A nanobody against an ACT domain-containing protein from Lachnospiraceae

The target is an ACT domain-containing protein from Lachnospiraceae, and the chain shown may be one domain of it. Its site spans helices, strands and loops, mixing charged side chains with hydrophobic ones.

Target sequence: MKLQDVLQKSTYSIEPGSYCVAKVTDSFDCANCFMVSKDDFETTVICKEEMMQESYLEIKKDYHLIGINVACPFYSPGFIAAISGKMALRDIPVLVVSTFSKDYFIIQGKDMDNAVLVLADLGIKRN

Starting nanobody: EVQLVESGGGVVQPGGSLRLSCVASRINLGITTTAWYRQTPGNQRDWLATIYSEGLKLYADSVKGRFTVSRDNAKNTVYLQMNSLRPEDTALYYCRDGQYSYWGQGTLVTVSS

This is the structural model for those sequences.
């Protein structure tokens, strides 16, 4: 399946609410986080803003999640590049994380309207 | 300093309507995100609706079809129109600014006969 066909058969949704991206301490309770990443230097969480605890070291707020339902997950070379490249052309910074079934673009609230336009221009329909 | 002030809360019967207002000082609500939340005692705040800077709107399933968020840029005010109110809508309602992540002090809505 060609990349353009995958894009046009994929859909997106916007997760409710706003999220924080935070560097946290070992006492932070990650049970309700959207995502936890840990390397040798730090633990980072992505959590709904209303679920944030006081045990963070650094925090960025007003992030919003666009979840992409990929028509052919794991088999679509250039899928993330096509989306992130178009975001970059509009000066939209993105973070990208993936679950088994979805790719998530993590975008500041001020850029959300334009990010939705990028997805529409790529033929990705809102679910 | 940036402040958000909610108003328009009160006591209303089931099935009634209220319009909440969120007025900001020293921040332009027309270029940022604004969200409405509510909170009952002992619980975390629940997200209800968001309006983005260019007018994209999102709603929680629990209020979709009953609540409408809007913005009046001339008055630097975001509104929450609440229709078909139910007793379970009784809560303290907050607005939140995305640019500075500020919260208002809340306005109380009580739905009871």

Numbering is sequential along each chain and follows no antibody scheme. All structures and outcomes are computed rather than measured, each effect coming from a comparison of predicted interfaces.

At the start, the binder's CDR2 lies against target Ile14, His64, Gly109, Met112 and Asp113, while Thr33 of CDR1 hydrogen-bonds to target Asp62. In CDR3, Arg96 forms salt bridges with target Glu49 and Asp62, and Ser101 rests on target Lys61. Framework residues Tyr37 and Trp47 meet the target loop from Pro16 to Ser18. Each round mutates the parent, the best binder design so far, and is compared with it.

1. The predicted effect of mutating tyrosine 52 to phenylalanine is a large reduction in binding. In the parent, this CDR2 tyrosine hydrogen-bonds to target His64 and nestles against His64, Gly109 and Met112. Phenylalanine keeps the ring and lacks only the hydroxyl, yet the variant cannot be placed reliably on the target. This suggests that the hydrogen bond helps anchor the loop.

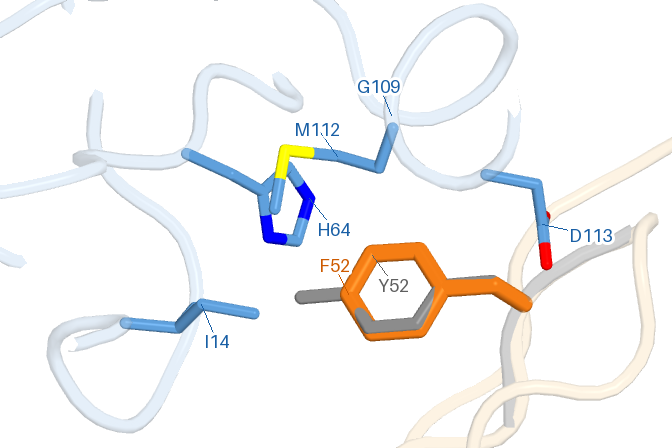
Tyrosine 52 (gray) to phenylalanine (orange), overlaid on the parent's pose, with target Ile14, His64, Gly109, Met112 and Asp113 in blue. Throughout, dashed lines are the polar contacts of just the one model drawn; the text goes by what most predictions agree on, which may be fewer bonds.

2. For tyrosine 52 to phenylalanine with serine 101 to asparagine, binding is expected to fall steeply. The hydroxyl that serves target His64 is again removed, a larger amide replaces the serine beside target Lys61, and no dependable complex emerges. Since the phenylalanine alone does similar harm, the round says little about asparagine.

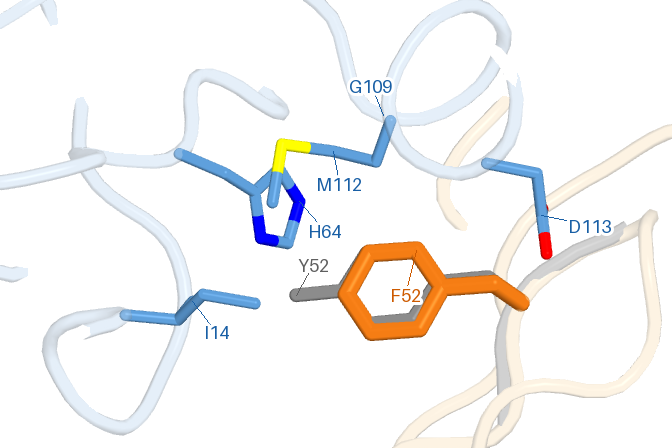
Tyrosine 52 to phenylalanine, overlaid on the parent's pose near target His64, Gly109 and Met112.

3. There is reason to expect that leucine 56 to alanine with serine 101 to tyrosine makes binding much weaker. In the parent, the backbone of CDR2's Leu56 hydrogen-bonds to target Asp113, and Ser101 touches target Lys61. The variant's placement is uncertain. Lost hydrophobic bulk in CDR2 or added bulk in CDR3 could be responsible, and the two cannot be separated.

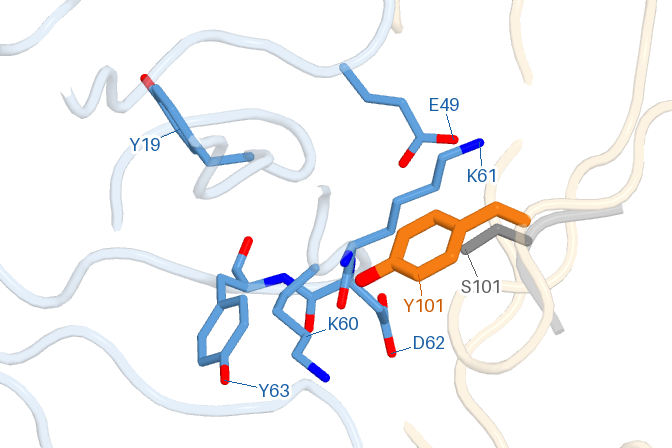
Serine 101 to tyrosine, overlaid on the parent's pose near target Glu49, Lys61 and Asp62.

4. The modelled effect of glutamine 99 to proline with serine 101 to tyrosine is a severe loss of binding. Binder Gln99 has no lasting contact with the target, whereas Ser101 lies against target Lys61, and the variant finds no convincing fit. Proline may constrain CDR3 unfavorably, or tyrosine may crowd its surroundings, but neither is tested alone.

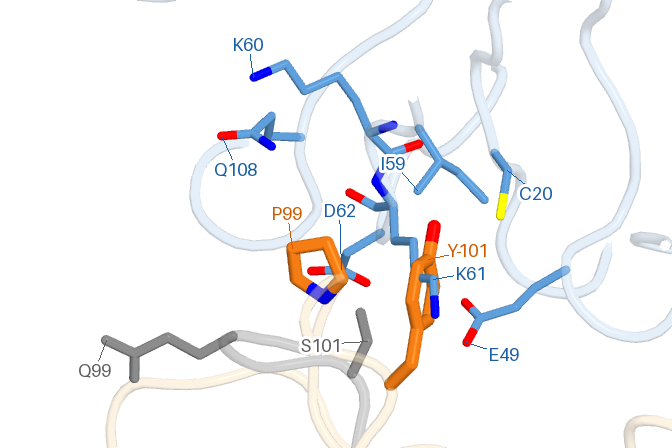
Glutamine 99 to proline and serine 101 to tyrosine, overlaid on the parent's pose near target Glu49, Lys61 and Asp62.

5. For glutamine 99 to arginine, binding is predicted to drop sharply. A longer, positively charged side chain enters CDR3, and the binder no longer has a well-defined position on the target. Because the glutamine has no steady partner there to lose, the contacts do not explain the result.

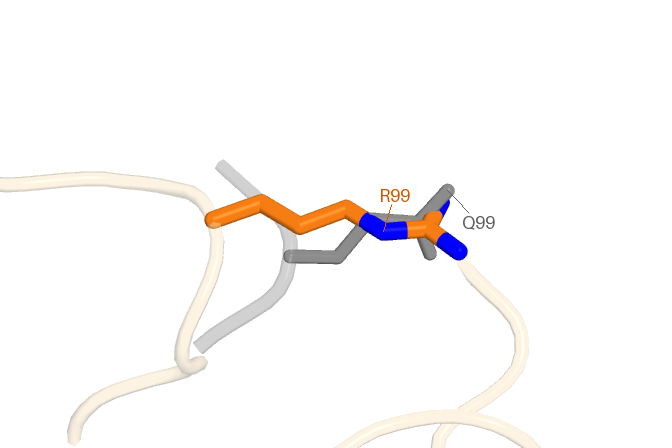
Glutamine 99 to arginine, overlaid on the parent's pose, with no target residue near enough to draw.

6. Mutating glycine 98 to asparagine is expected to make binding far weaker. This CDR3 glycine only grazes target Asp62, and the asparagine variant yields no trustworthy arrangement. Glycine allows backbone shapes that other residues resist, so the cost may lie in the conformation of the loop.

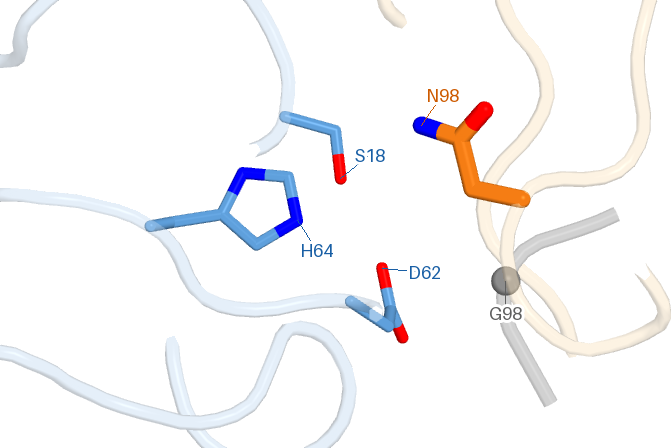
Glycine 98 to asparagine, with target Ser18, Asp62 and His64.

7. The computed effect of leucine 56 to arginine is a large reduction in binding. The parent bonds to target Asp113 through its backbone here, so that contact needs no positive side chain. The variant's own contacts are uncertain, but a charged group may be ill suited to the nearby target Ile14, Met112 and Val116.

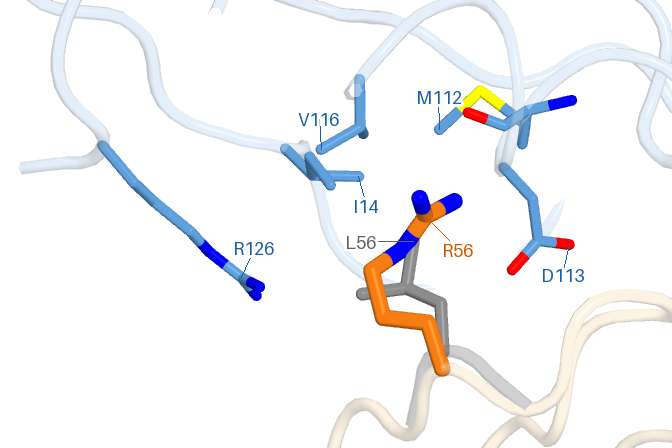
Leucine 56 to arginine, overlaid on the parent's pose near target Ile14, Met112, Asp113, Val116 and Arg126.

8. For glutamate 54 to glutamine with leucine 56 to histidine, binding is expected to fall a long way. Both CDR2 positions hold target Asp113 through backbone hydrogen bonds in the parent, while the variant has no clear binding mode. Every variant lacking Leu56 has fared badly, which casts suspicion on the histidine without clearing the glutamine. The starting design is still the parent.

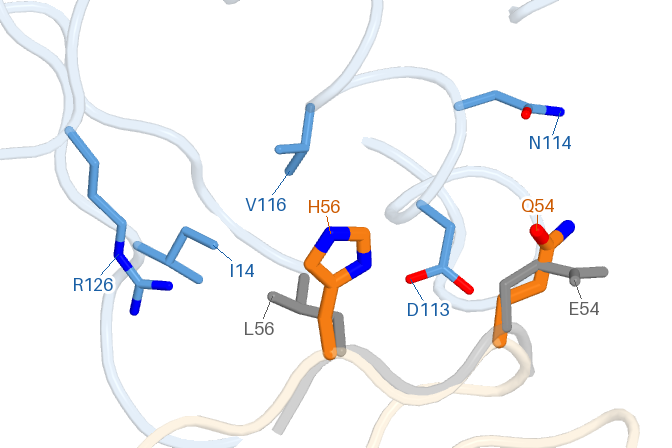
Glutamate 54 to glutamine and leucine 56 to histidine, with target Ile14, Asp113 and Val116.

9. There is reason to expect that serine 101 to aspartate makes binding stronger. Where serine simply rests against target Lys61, aspartate keeps the contact and adds a salt bridge. That gain appears to outweigh both the like charge of nearby target Glu49 and the loss of the bridge from binder Arg96 to target Asp62. The variant becomes the parent.

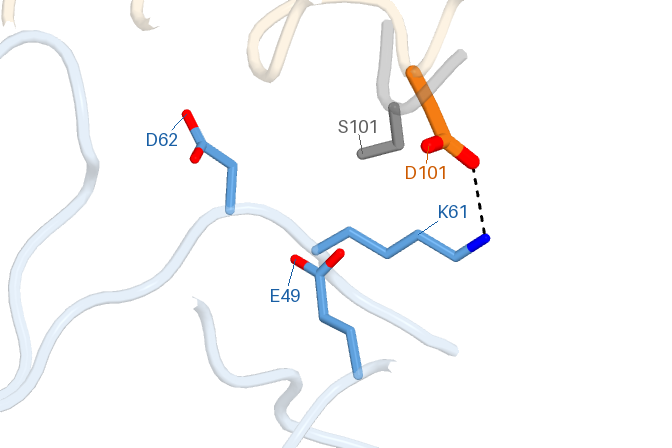
Serine 101 to aspartate, with target Glu49, Lys61 and Asp62.

10. The predicted effect of glutamate 54 to glycine is an improvement in binding. Glycine gives up the glutamate's packing against target Asp113 but keeps the backbone hydrogen bond, and binder Gly55 gains one to the same aspartate. Removing a negative charge beside a carboxylate probably helps, as may a more pliable turn. Gly54 is carried forward.

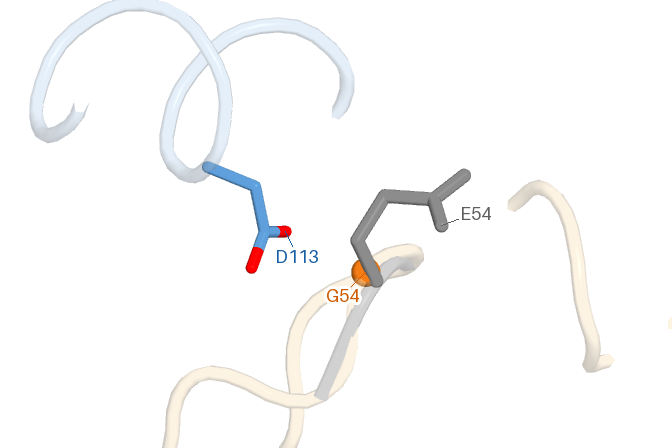
Glutamate 54 to glycine, with target Asp113.

11. For glycine 98 to tyrosine with aspartate 101 to glutamine, modelled binding falls. Where glycine only skims target Asp62, tyrosine lies against target Gly17, Ser18 and His64. Glutamine still touches target Lys61 but trades the salt bridge for a hydrogen bond to target Glu49, and binder Arg96 gains a bridge to target Glu50. Meanwhile, binder Trp47 and Tyr52 lose their packing with target Gly17 and Gly109, respectively, and binder Ser53 loses its backbone bond to target Asp113. The new contacts apparently do not repay these losses, and the parent stays.

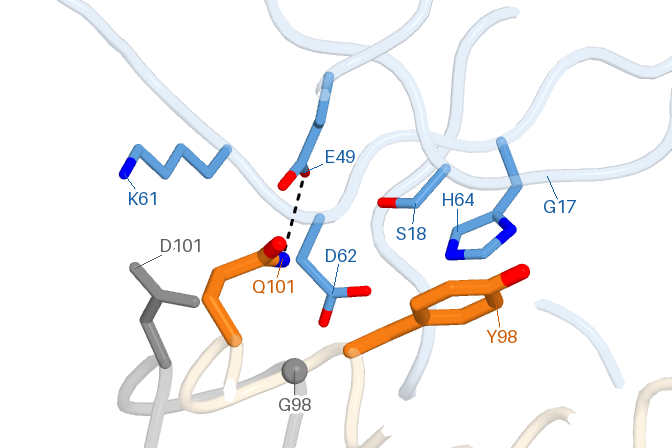
Glycine 98 to tyrosine and aspartate 101 to glutamine, with target Gly17, Ser18, Glu49, Lys61 and His64.

12. Mutating glycine 55 to aspartate is expected to leave binding about the same. The backbone hydrogen bond from this CDR2 position to target Asp113 persists. Binder Ser53 gains a hydrogen bond to that residue, and binder Leu56 settles against target Ile14 and Met112. Bringing a negative charge near Asp113 may offset these gains. The mutation is not kept.

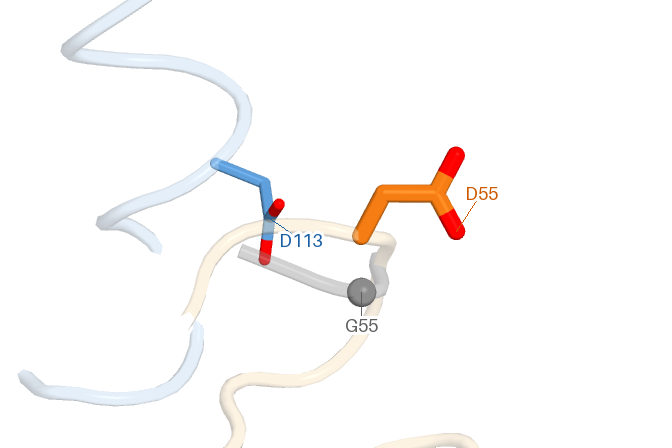
Glycine 55 to aspartate, with target Asp113.

13. The computed effect of threonine 33 to tyrosine with tyrosine 52 to valine is a steep decline in binding. In the current parent, Thr33 hydrogen-bonds to the backbone of target Gly109, while Tyr52 engages target His64, Gly109 and Met112. The variant cannot be positioned with any certainty. Valine lacks both ring and hydroxyl, which could be cause enough, so the share of the bulkier residue 33 is unknown.

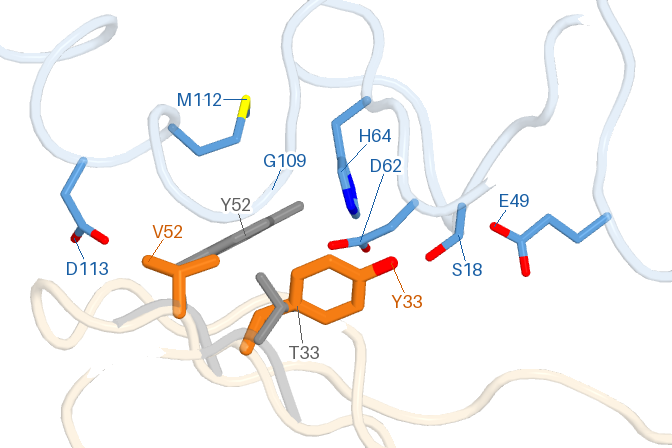
Threonine 33 to tyrosine and tyrosine 52 to valine, overlaid on the parent's pose near target Asp62, His64, Gly109 and Met112.

14. For glycine 55 to proline with leucine 58 to serine, binding is predicted to rise. Both CDR2 positions lose contact: proline has no amide hydrogen to offer target Asp113 and only brushes it, while serine exchanges leucine's packing against target Ile14 for glancing contact with Ile14 and Arg126. However, binder Leu56 now lies against target Ile14 and Met112, and binder Thr33 regains its hydrogen bond to target Asp62. Proline may stiffen the turn, or serine may give it room to settle. Similar Leu56 packing brings no net gain in round 12, so it may be only part of the explanation. Both mutations pass into the new parent.

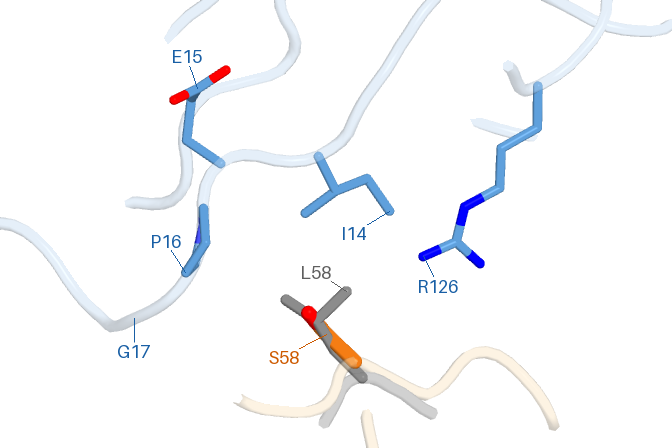
Leucine 58 to serine, with target Ile14, Pro16 and Arg126.

15. There is reason to expect that tyrosine 52 to glutamate makes binding much weaker. The parent's tyrosine still bonds to target His64 and fits against Gly109 and Met112, whereas the variant gives no credible complex. Glutamate can accept hydrogen bonds, but a flexible, charged chain seems a poor substitute for a hydroxyl held on a flat ring.

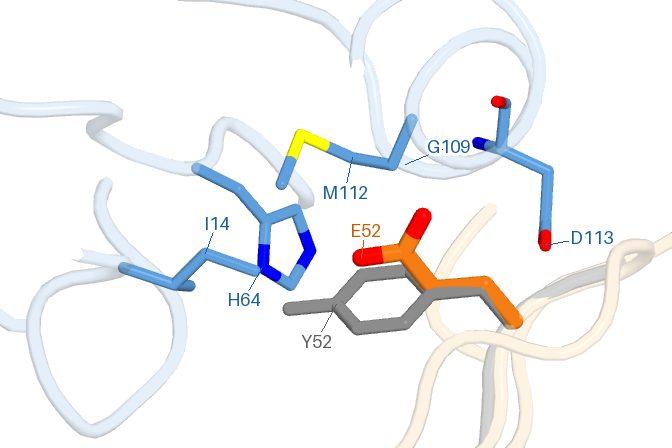
Tyrosine 52 to glutamate, overlaid on the parent's pose near target His64, Gly109, Met112 and Asp113.

16. The modelled effect of arginine 96 to leucine is a reduction in binding. Arginine forms a salt bridge with target Glu49, which the shorter, uncharged leucine scarcely reaches. Binder Ser53 also loses its backbone bond to target Asp113. The missing charge pair is the likeliest cause, and the arginine is retained.

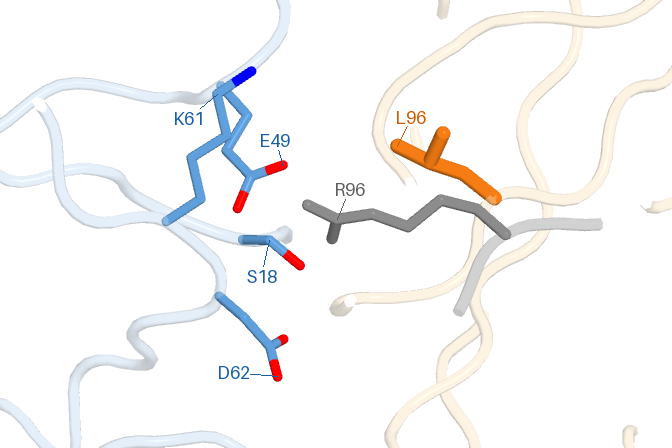
Arginine 96 to leucine, with target Ser18, Glu49, Lys61 and Asp62.

17. For arginine 96 to lysine, binding is expected to hold roughly steady. Lysine preserves the salt bridge with target Glu49. Taken with the leucine result, this suggests that a positive charge on a long side chain matters more than arginine's particular shape. The parent is unchanged.

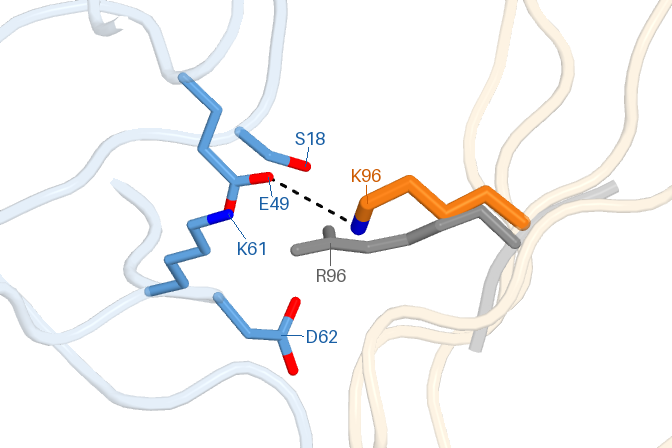
Arginine 96 to lysine, with target Ser18, Glu49, Lys61 and Asp62.

The best design overall comes from round 14 and is predicted to bind far better than the start, with a confidently modelled interface. It carries glutamate 54 to glycine, glycine 55 to proline, leucine 58 to serine and serine 101 to aspartate.

Final nanobody: EVQLVESGGGVVQPGGSLRLSCVASRINLGITTTAWYRQTPGNQRDWLATIYSGPLKSYADSVKGRFTVSRDNAKNTVYLQMNSLRPEDTALYYCRDGQYDYWGQGTLVTVSS

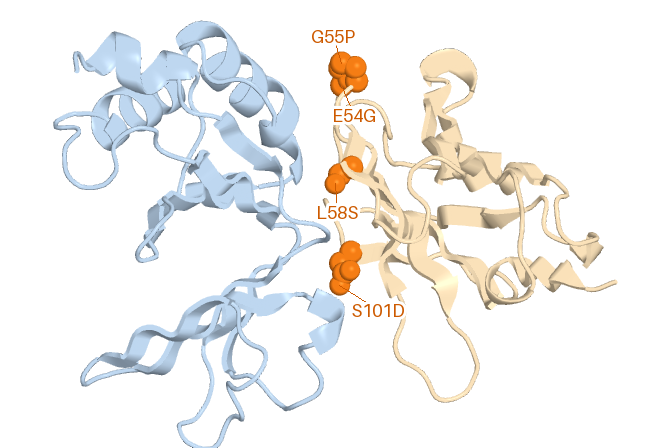
The final complex, with the target in pale blue, the binder in pale orange and the side chains that differ from the start as orange spheres.

For this target, the predictions favor a binder anchored through CDR2. Position 52 calls for tyrosine, with its hydroxyl at target His64 and its ring against Gly109 and Met112. The following turn holds target Asp113 through the backbones of binder residues 53, 54 and 56, and does best with glycine at 54 and with Pro55 and Ser58 as a pair. Leucine at 56 suits the hydrophobic patch of target Ile14, Met112 and Val116.

In CDR3, the predictions favor complementary charges: arginine or lysine at 96 for target Glu49, and aspartate at 101 for target Lys61. Binder Thr33 adds support at target Asp62, as does binder Trp47 at target Pro16 and Gly17. The predictions argue against replacing binder Tyr52, putting a positive charge at 56 or removing the one at 96. They also counsel caution at binder Gly98 and Gln99, where every variant tried fares worse even though the original residues make little or no contact with the target.